# Editing a nanobody against a DUF2283 protein

The target was a DUF2283 domain-containing protein from an unclassified Pseudonocardia.

Target sequence: MSVTLELDTSGDVAYLRFERLSADDARRVRTALVEDRQGVMYGALDFENEGKGRMVGLEILNASKRLPGRWLSEGENGE

Starting nanobody, numbered sequentially along the chain: EVQLVESGGGLVQAGGSLRLSCAASGRTDSVKTMGWFRQAPGKERTFVARIELLNDSTYYADSVKGRFTISRDNAKNTVYLQMNSLKPEDTAIYYCAAGLRAFFSGEYDYWGQGTQVTVSS

Here is the predicted structure of the unmutated complex.
Amino acid sequence: MSVTLELDTSGDVAYLRFERLSADDARRVRTALVEDRQGVMYGALDFENEGKGRMVGLEILNASKRLPGRWLSEGENGE
Amino acid sequence: EVQLVESGGGLVQAGGSLRLSCAASGRTDSVKTMGWFRQAPGKERTFVARIELLNDSTYYADSVKGRFTISRDNAKNTVYLQMNSLKPEDTAIYYCAAGLRAFFSGEYDYWGQGTQVTVSS
């Protein structure tokens, strides 16, 4: 099992991918948003099978400020 | 396949308002979120706003909170971005996006062709 870190610099979003899904399975992902009580959005948790299955990835907002800088360099090329 | 068509861009004076529209067609039943990104000249495309289509929860980039409002038409596959108190810094090509993820743009996203918004001082 491998975990990959992908960086989307356009939105400053990092994605920790646990599973690569088929197109059909990707359409059935349920997303749970991560927001604190003051309205600060941190990211999202993505679960397969309409939320009944395993976590398939993590989305992390403001990645440049929230992830260690060494990870940002390694994640810039995708997987 | 999902097709997205943006409209409503244009030239506006600082302090003014514009309303962008994005109409989605095709296999829209699998789309979880719709939103807006923008790209200013010489810069990377950045997140603006999104709406979760199942529960209408909305999320905004800090730079537009309080000024921009994303909404949708419950009877149509159309999403709107109301942009108030516009600043020259809002000048960009605005892209509608439909996705199977909340924030990460990648292999599961669909994109429109973009609509230009120019805010003059």
């Amino acid at each position: 099992m491998s975990v990959t870190l992908e960086l989307d610099t356009s939105g400053d979003v990092a994605y920790l991918r646990f599973e690569r899904l088929s197109a059909d399975d990707a359409r059935r992902v349920r997303t749970a948003l991560v927001e604190d009580r003051q309205g600060v959005m941190y990211g999202a948790l993505d679960f397969e099978n309409e939320g009944k299955g395993r976590m398939v990835g993590l989305e992390i907002l403001n990645a440049s400020k929230r992830l260690p800088g060494r990870w940002l360099s390694e994640g810039e090329n995708g997987e | 396949e999902v097709q997205l068509v943006e409209s409503g861009g244009g030239l506006v004076q600082a302090g003014g308002s514009l309303r962008l529209s994005c109409a989605a067609s095709g296999r829209t039943d699998s789309v979880k979120t719709m939103g807006w990104f923008r790209q200013a000249p010489g810069k990377e495309r950045t997140f603006v706003a999104r709406i979760e289509l199942l529960n209408d929860s909305t999320y905004y980039a800090d730079s537009v909170k309080g000024r921009f409002t994303i909404s949708r038409d419950n009877a149509k596959n159309t999403v709107y971005l109301q942009m108030n108190s516009l600043k020259p810094e809002d000048t960009a090509i605005y892209y509608c996006a439909a996705g199977l993820r909340a924030f990460f743009s990648g292999e599961y996203d669909y994109w429109g062709q973009g609509t230009q918004v120019t805010v003059s001082s």

All structures and binding changes here were computed, and none was confirmed by measurement.

## 1. Tyr59His/Ala102Leu

In the starting nanobody, our first template, Tyr59 in CDR2 had no steady target contact, while Ala102 in CDR3 made a backbone hydrogen bond to target Glu59. Against the target, the pair made for a worse predicted binder. No reliable pose emerged to explain why.

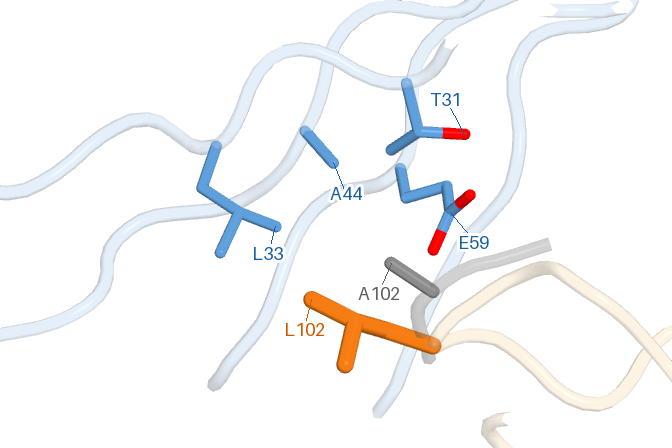
Ala102Leu near target Thr31, Leu33, Ala44 and Glu59, with the old side chain gray, the new one orange and target residues blue. The close-ups each come from a single predicted structure, whose polar contacts are dashed; the description keeps to bonds found in a majority of the models.

## 2. Ala102Leu

Here only Ala102, the backbone partner of target Glu59, was changed. Our model estimated that the edit diminished binding, so leucine was unfavorable even alone. The pose was uncertain, but a bulkier side chain may have hindered the loop's close approach.

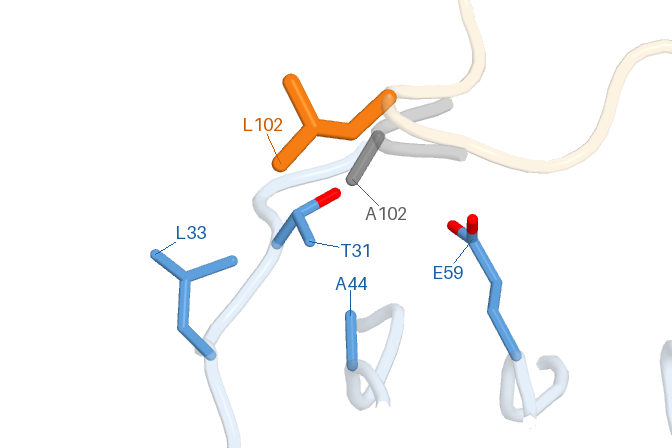
Ala102Leu with target Thr31, Leu33, Ala44 and Glu59.

## 3. Ser30Val/Arg101Ala

Ser30 in CDR1 rested against target Arg27. Arg101 in CDR3 stacked against and hydrogen-bonded to target Tyr15, close to the like-charged Arg17. Our calculations indicated that the pair disfavored complex formation. Alanine probably offered too little surface to Tyr15, although the pose was unreliable and neither edit was tested alone.

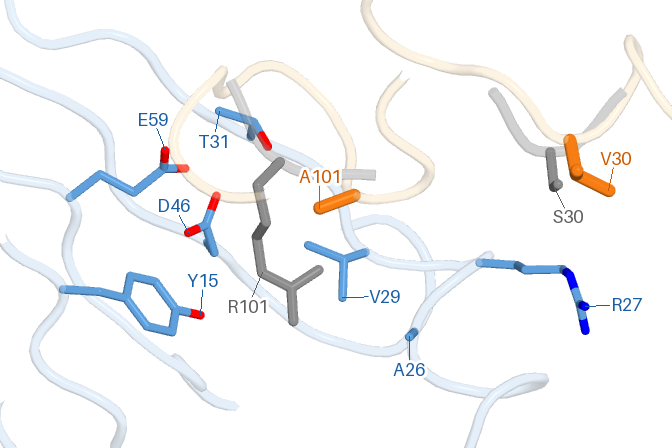
Ser30Val/Arg101Ala overlaid on the template's pose, near target Tyr15, Arg27 and Glu59.

## 4. Leu54Phe/Ser57Asp

Neither of these CDR2 residues touched the target consistently. Adding an aromatic ring and a negative charge made for a worse predicted binder. With no dependable pose, the cause remained open.

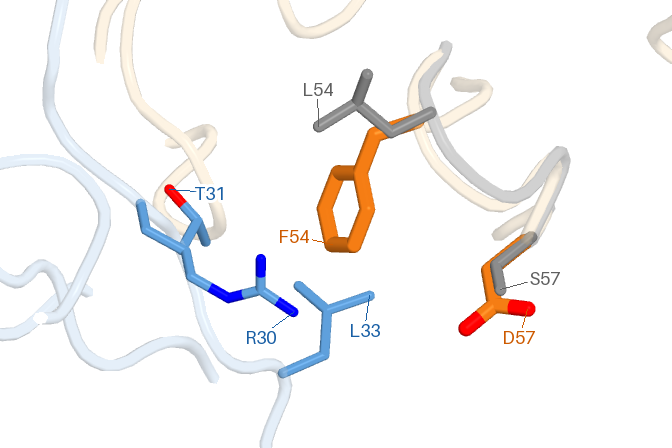
Leu54Phe/Ser57Asp overlaid on the template's pose, near target Arg30, Thr31 and Leu33.

## 5. Tyr59Asn/Phe103Val

Tyr59 had no steady partner. Phe103 in CDR3 nestled among target Val13, Leu33, Met41, Gly43, Ala44 and Leu61, with its backbone hydrogen-bonded to Glu59. Our model estimated that the pair weakened binding. The complex could not be placed confidently, but valine was plausibly too small for this hydrophobic pocket.

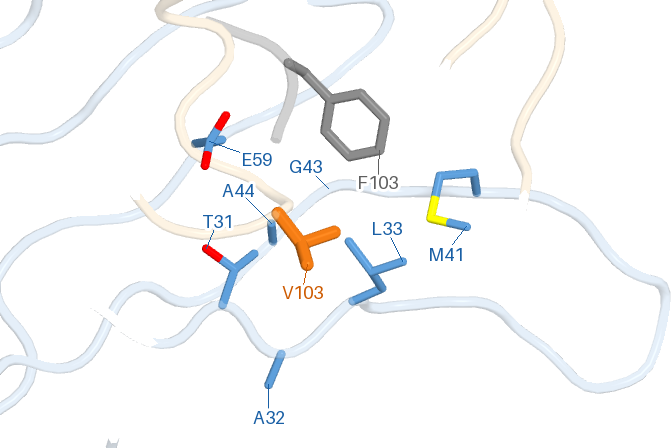
Phe103Val overlaid on the template's pose, near target Leu33, Met41, Gly43 and Ala44.

## 6. Phe103His/Phe104Asn

Beside the pocket-filling Phe103, Phe104 lay against target Glu6, Asp8, Val13, Tyr15 and Glu59. Both made backbone hydrogen bonds to that glutamate. Our calculations indicated that the pair disfavored association. The pose was unresolved, though smaller, polar side chains would be expected to bury less hydrophobic surface.

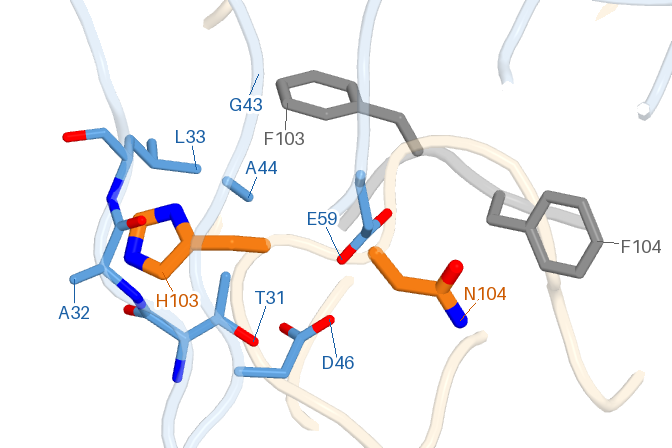
Phe103His/Phe104Asn overlaid on the template's pose, near target Leu33, Ala44 and Glu59.

## 7. Ala102Ser/Phe104Trp

Both original residues bonded to target Glu59 through their backbones, and Phe104 also covered target Val13 and Tyr15. The pair made for a poorer binder in the prediction, with no trustworthy pose. Tryptophan may have been too large, or serine too polar.

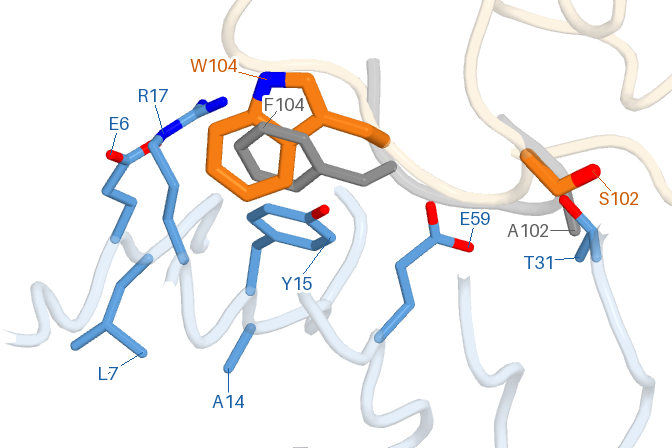
Ala102Ser/Phe104Trp with target Glu6, Tyr15, Thr31 and Glu59.

## 8. Tyr59Lys/Phe104Leu

These edits replaced the noncontacting Tyr59 and the Phe104 ring that lay on target Val13 and Tyr15. Our model estimated that they diminished binding. The pose was again uncertain. Leucine may have lacked the flat surface this site suited, but the lysine could also have contributed.

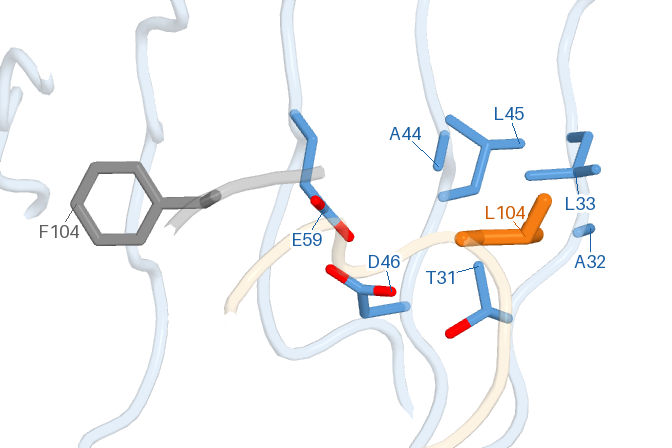
Phe104Leu overlaid on the template's pose, near target Leu33, Ala44 and Glu59.

## 9. Gly106Asp

Gly106 in CDR3 had no lasting target contact. Our calculations indicated that aspartate disfavored complex formation on this template. No convincing pose was found to account for the loss, and the starting nanobody remained the template.

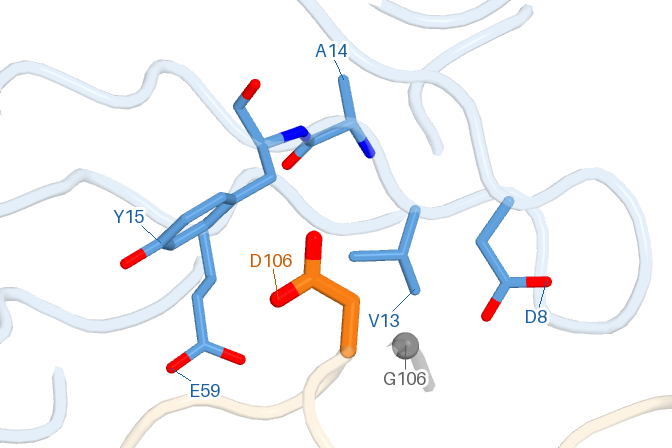
Gly106Asp overlaid on the template's pose, near target Asp8, Val13, Tyr15 and Glu59.

## 10. Glu52Val

Glu52 in CDR2 made no steady contact with the target. Replacing it with valine made for a far better predicted binder, which became the template.

Val52 made no steady contact either, but the interface shifted. Binder Lys32 gained a hydrogen bond to the backbone of target Val29. Framework Phe47 gained a backbone hydrogen bond to target Ser10 and settled against Gly11, while binder Ser105 lost its bonds to target Asp8. The effect was presumably indirect: removing the charge may have let the binder's loops sit more favorably.

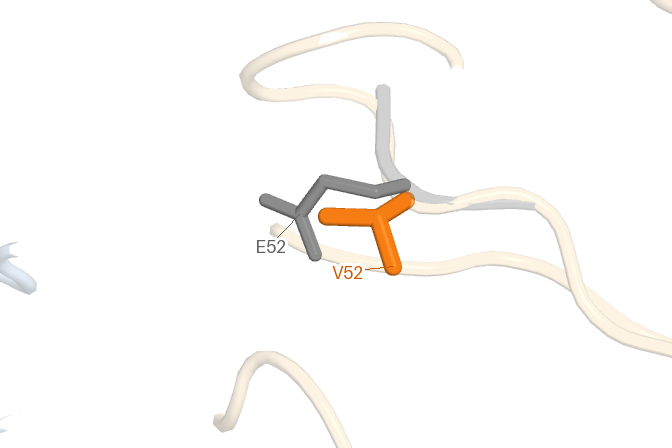
Glu52Val with the old binder overlaid on the new pose, and no target residue close enough to draw.

## 11. Ala102Leu/Tyr110Gly

Ala102 retained its backbone bond to target Glu59, and in this template Tyr110 in CDR3 hydrogen-bonded to target Arg27. Our model estimated that the pair greatly diminished binding.

Leu102 kept the backbone bond and reached target Thr31, Leu33 and Ala44, while Gly110 made no steady contact. Despite some gains elsewhere, binder Phe47 lost target Ser10 and Gly11, and binder Leu54 lost target Thr31. Leucine may have wedged the partners apart, consistent with design 2, though glycine could also have loosened the loop.

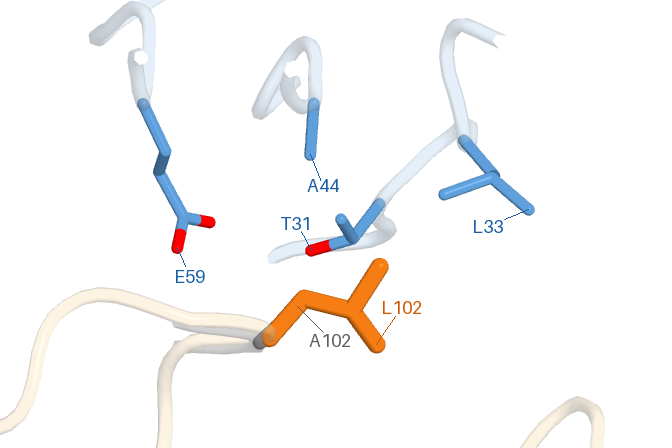
Ala102Leu with target Thr31, Leu33, Ala44 and Glu59.

## 12. Phe103Leu/Glu107Ala

Phe103 filled the hydrophobic pocket, and Glu107 in CDR3 formed salt bridges with target Arg17 and Arg20. Our calculations indicated that the pair strongly disfavored complex formation. Leu103 touched only target Glu59, keeping the backbone bond, and Ala107 had no steady partner. Losing the pocket, the salt bridges or both could explain the drop.

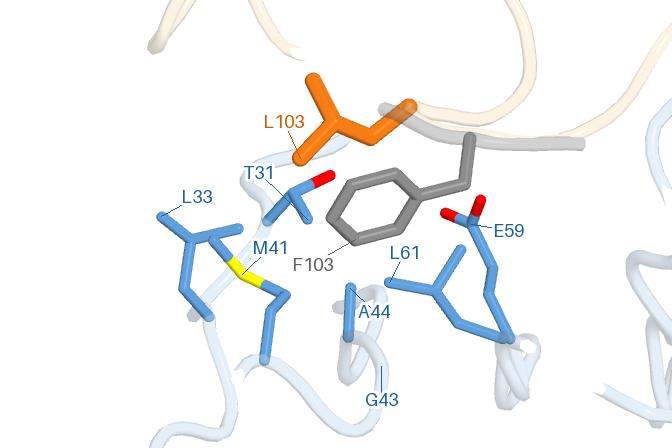
Phe103Leu with target Leu33, Met41, Gly43, Ala44, Glu59 and Leu61.

## 13. Asp56Asn/Gly106Asp

Neither Asp56 in CDR2 nor Gly106 had a steady target partner. Together the edits made for a better predicted binder and were carried forward.

Asp106 formed a salt bridge with target Arg17, while Asn56 stayed out of contact. The bridge may have helped, as may the removal of a CDR2 charge. Since Gly106Asp alone had fared worse in design 9, its effect probably depended on the surrounding sequence.

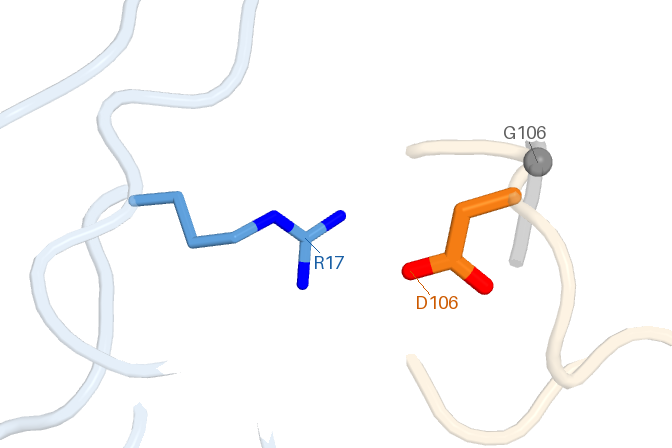
Gly106Asp with target Arg17.

## 14. Thr33Ser/Tyr110Ser

Thr33 in CDR1 had no steady contact, and Tyr110 now only grazed target Arg27. Our model estimated that the pair boosted binding, and it became the template. Neither serine engaged the target, so contacts did not explain the gain. The tyrosine ring appeared dispensable in this setting.

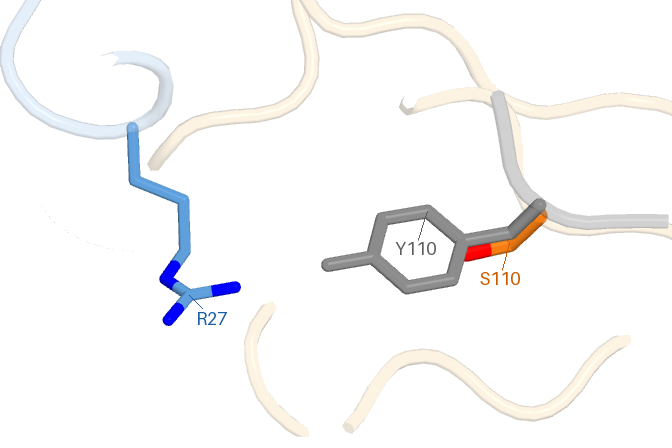
Tyr110Ser with target Arg27.

## 15. Arg101Leu/Asp106Tyr

Arg101 lay against target Tyr15 and Glu59, hydrogen-bonding to the tyrosine and sitting near target Arg17. Asp106 by now only brushed Arg17. Our calculations indicated that the pair was roughly neutral toward complex formation, so the template stayed.

Leu101 preserved the packing without the hydrogen bond or the like charge. Tyr106 met target Tyr15, Arg17 and Ala26 and hydrogen-bonded to Arg17. Gains and losses may have canceled.

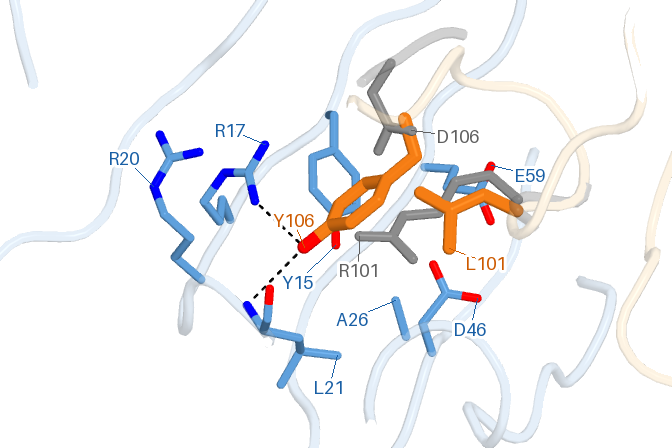
Arg101Leu/Asp106Tyr with target Tyr15, Arg17, Ala26 and Glu59.

## 16. Asp106Glu

This edit lengthened Asp106, in marginal contact with target Arg17, by one methylene group. It made for a far worse predicted binder and was not kept.

Glu106 lay near the like-charged target Asp8. Binder Arg101 gained a salt bridge to target Asp46, but binder Thr46, Glu107 and Tyr108 lost their contacts with target Ser10, Arg20 and Leu21, respectively. The longer side chain probably carried its charge into a repulsive spot and disturbed the loop.

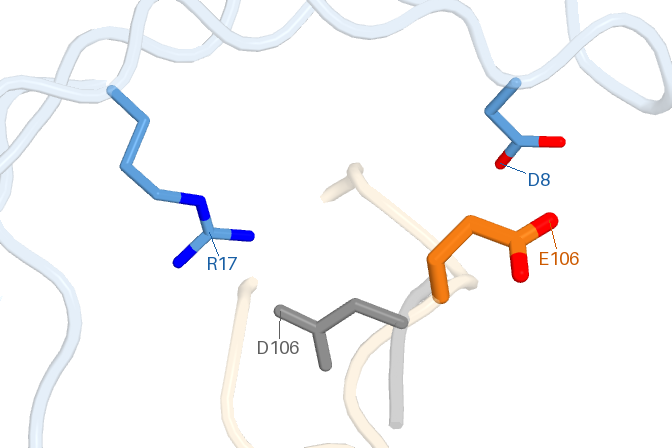
Asp106Glu with target Asp8 and Arg17.

## What the predictions favor

Design 14 was best overall, with a confidently modeled interface and far better predicted binding than the start. It carried Thr33Ser/Glu52Val/Asp56Asn/Gly106Asp/Tyr110Ser.

Final sequence: EVQLVESGGGLVQAGGSLRLSCAASGRTDSVKSMGWFRQAPGKERTFVARIVLLNNSTYYADSVKGRFTISRDNAKNTVYLQMNSLKPEDTAIYYCAAGLRAFFSDEYDSWGQGTQVTVSS

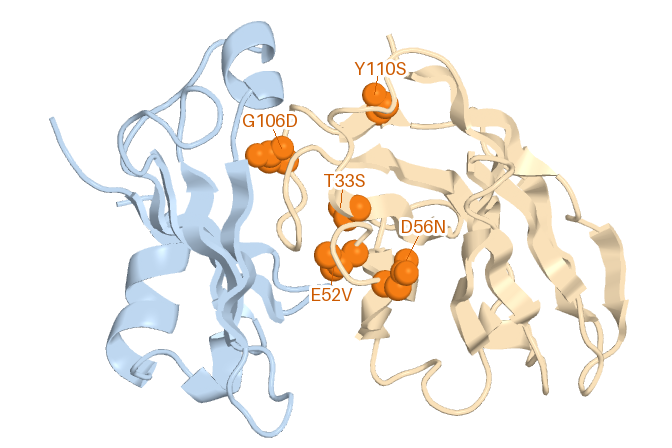
The final complex, with the target pale blue, the binder pale orange and side chains that differ from the start as orange spheres.

CDR3 carried the core of the interface. The predictions favored a small alanine at binder position 102 and phenylalanines at 103 and 104, all three hydrogen-bonding through their backbones to target Glu59. Phe103 filled the pocket around target Leu33, Met41 and Leu61, and Phe104 covered target Val13 and Tyr15. Every replacement of either ring fared worse, though always alongside another edit.

Around this core, the models favored a side chain at binder position 101 long enough to lie on target Tyr15, and an acid at 107 facing target Arg20. Binder Tyr108, Lys32, Phe47 and Leu54 widened the footprint. Away from direct contact, valine in place of Glu52 gave the clearest single-edit gain.

The predictions argued against leucine at binder position 102, smaller or polar residues at 103 and 104, and glutamate at 106, where aspartate or tyrosine was accommodated in the later designs. This target appeared to prefer a snug aromatic core, with the binder's acids near its arginines and away from its Asp8.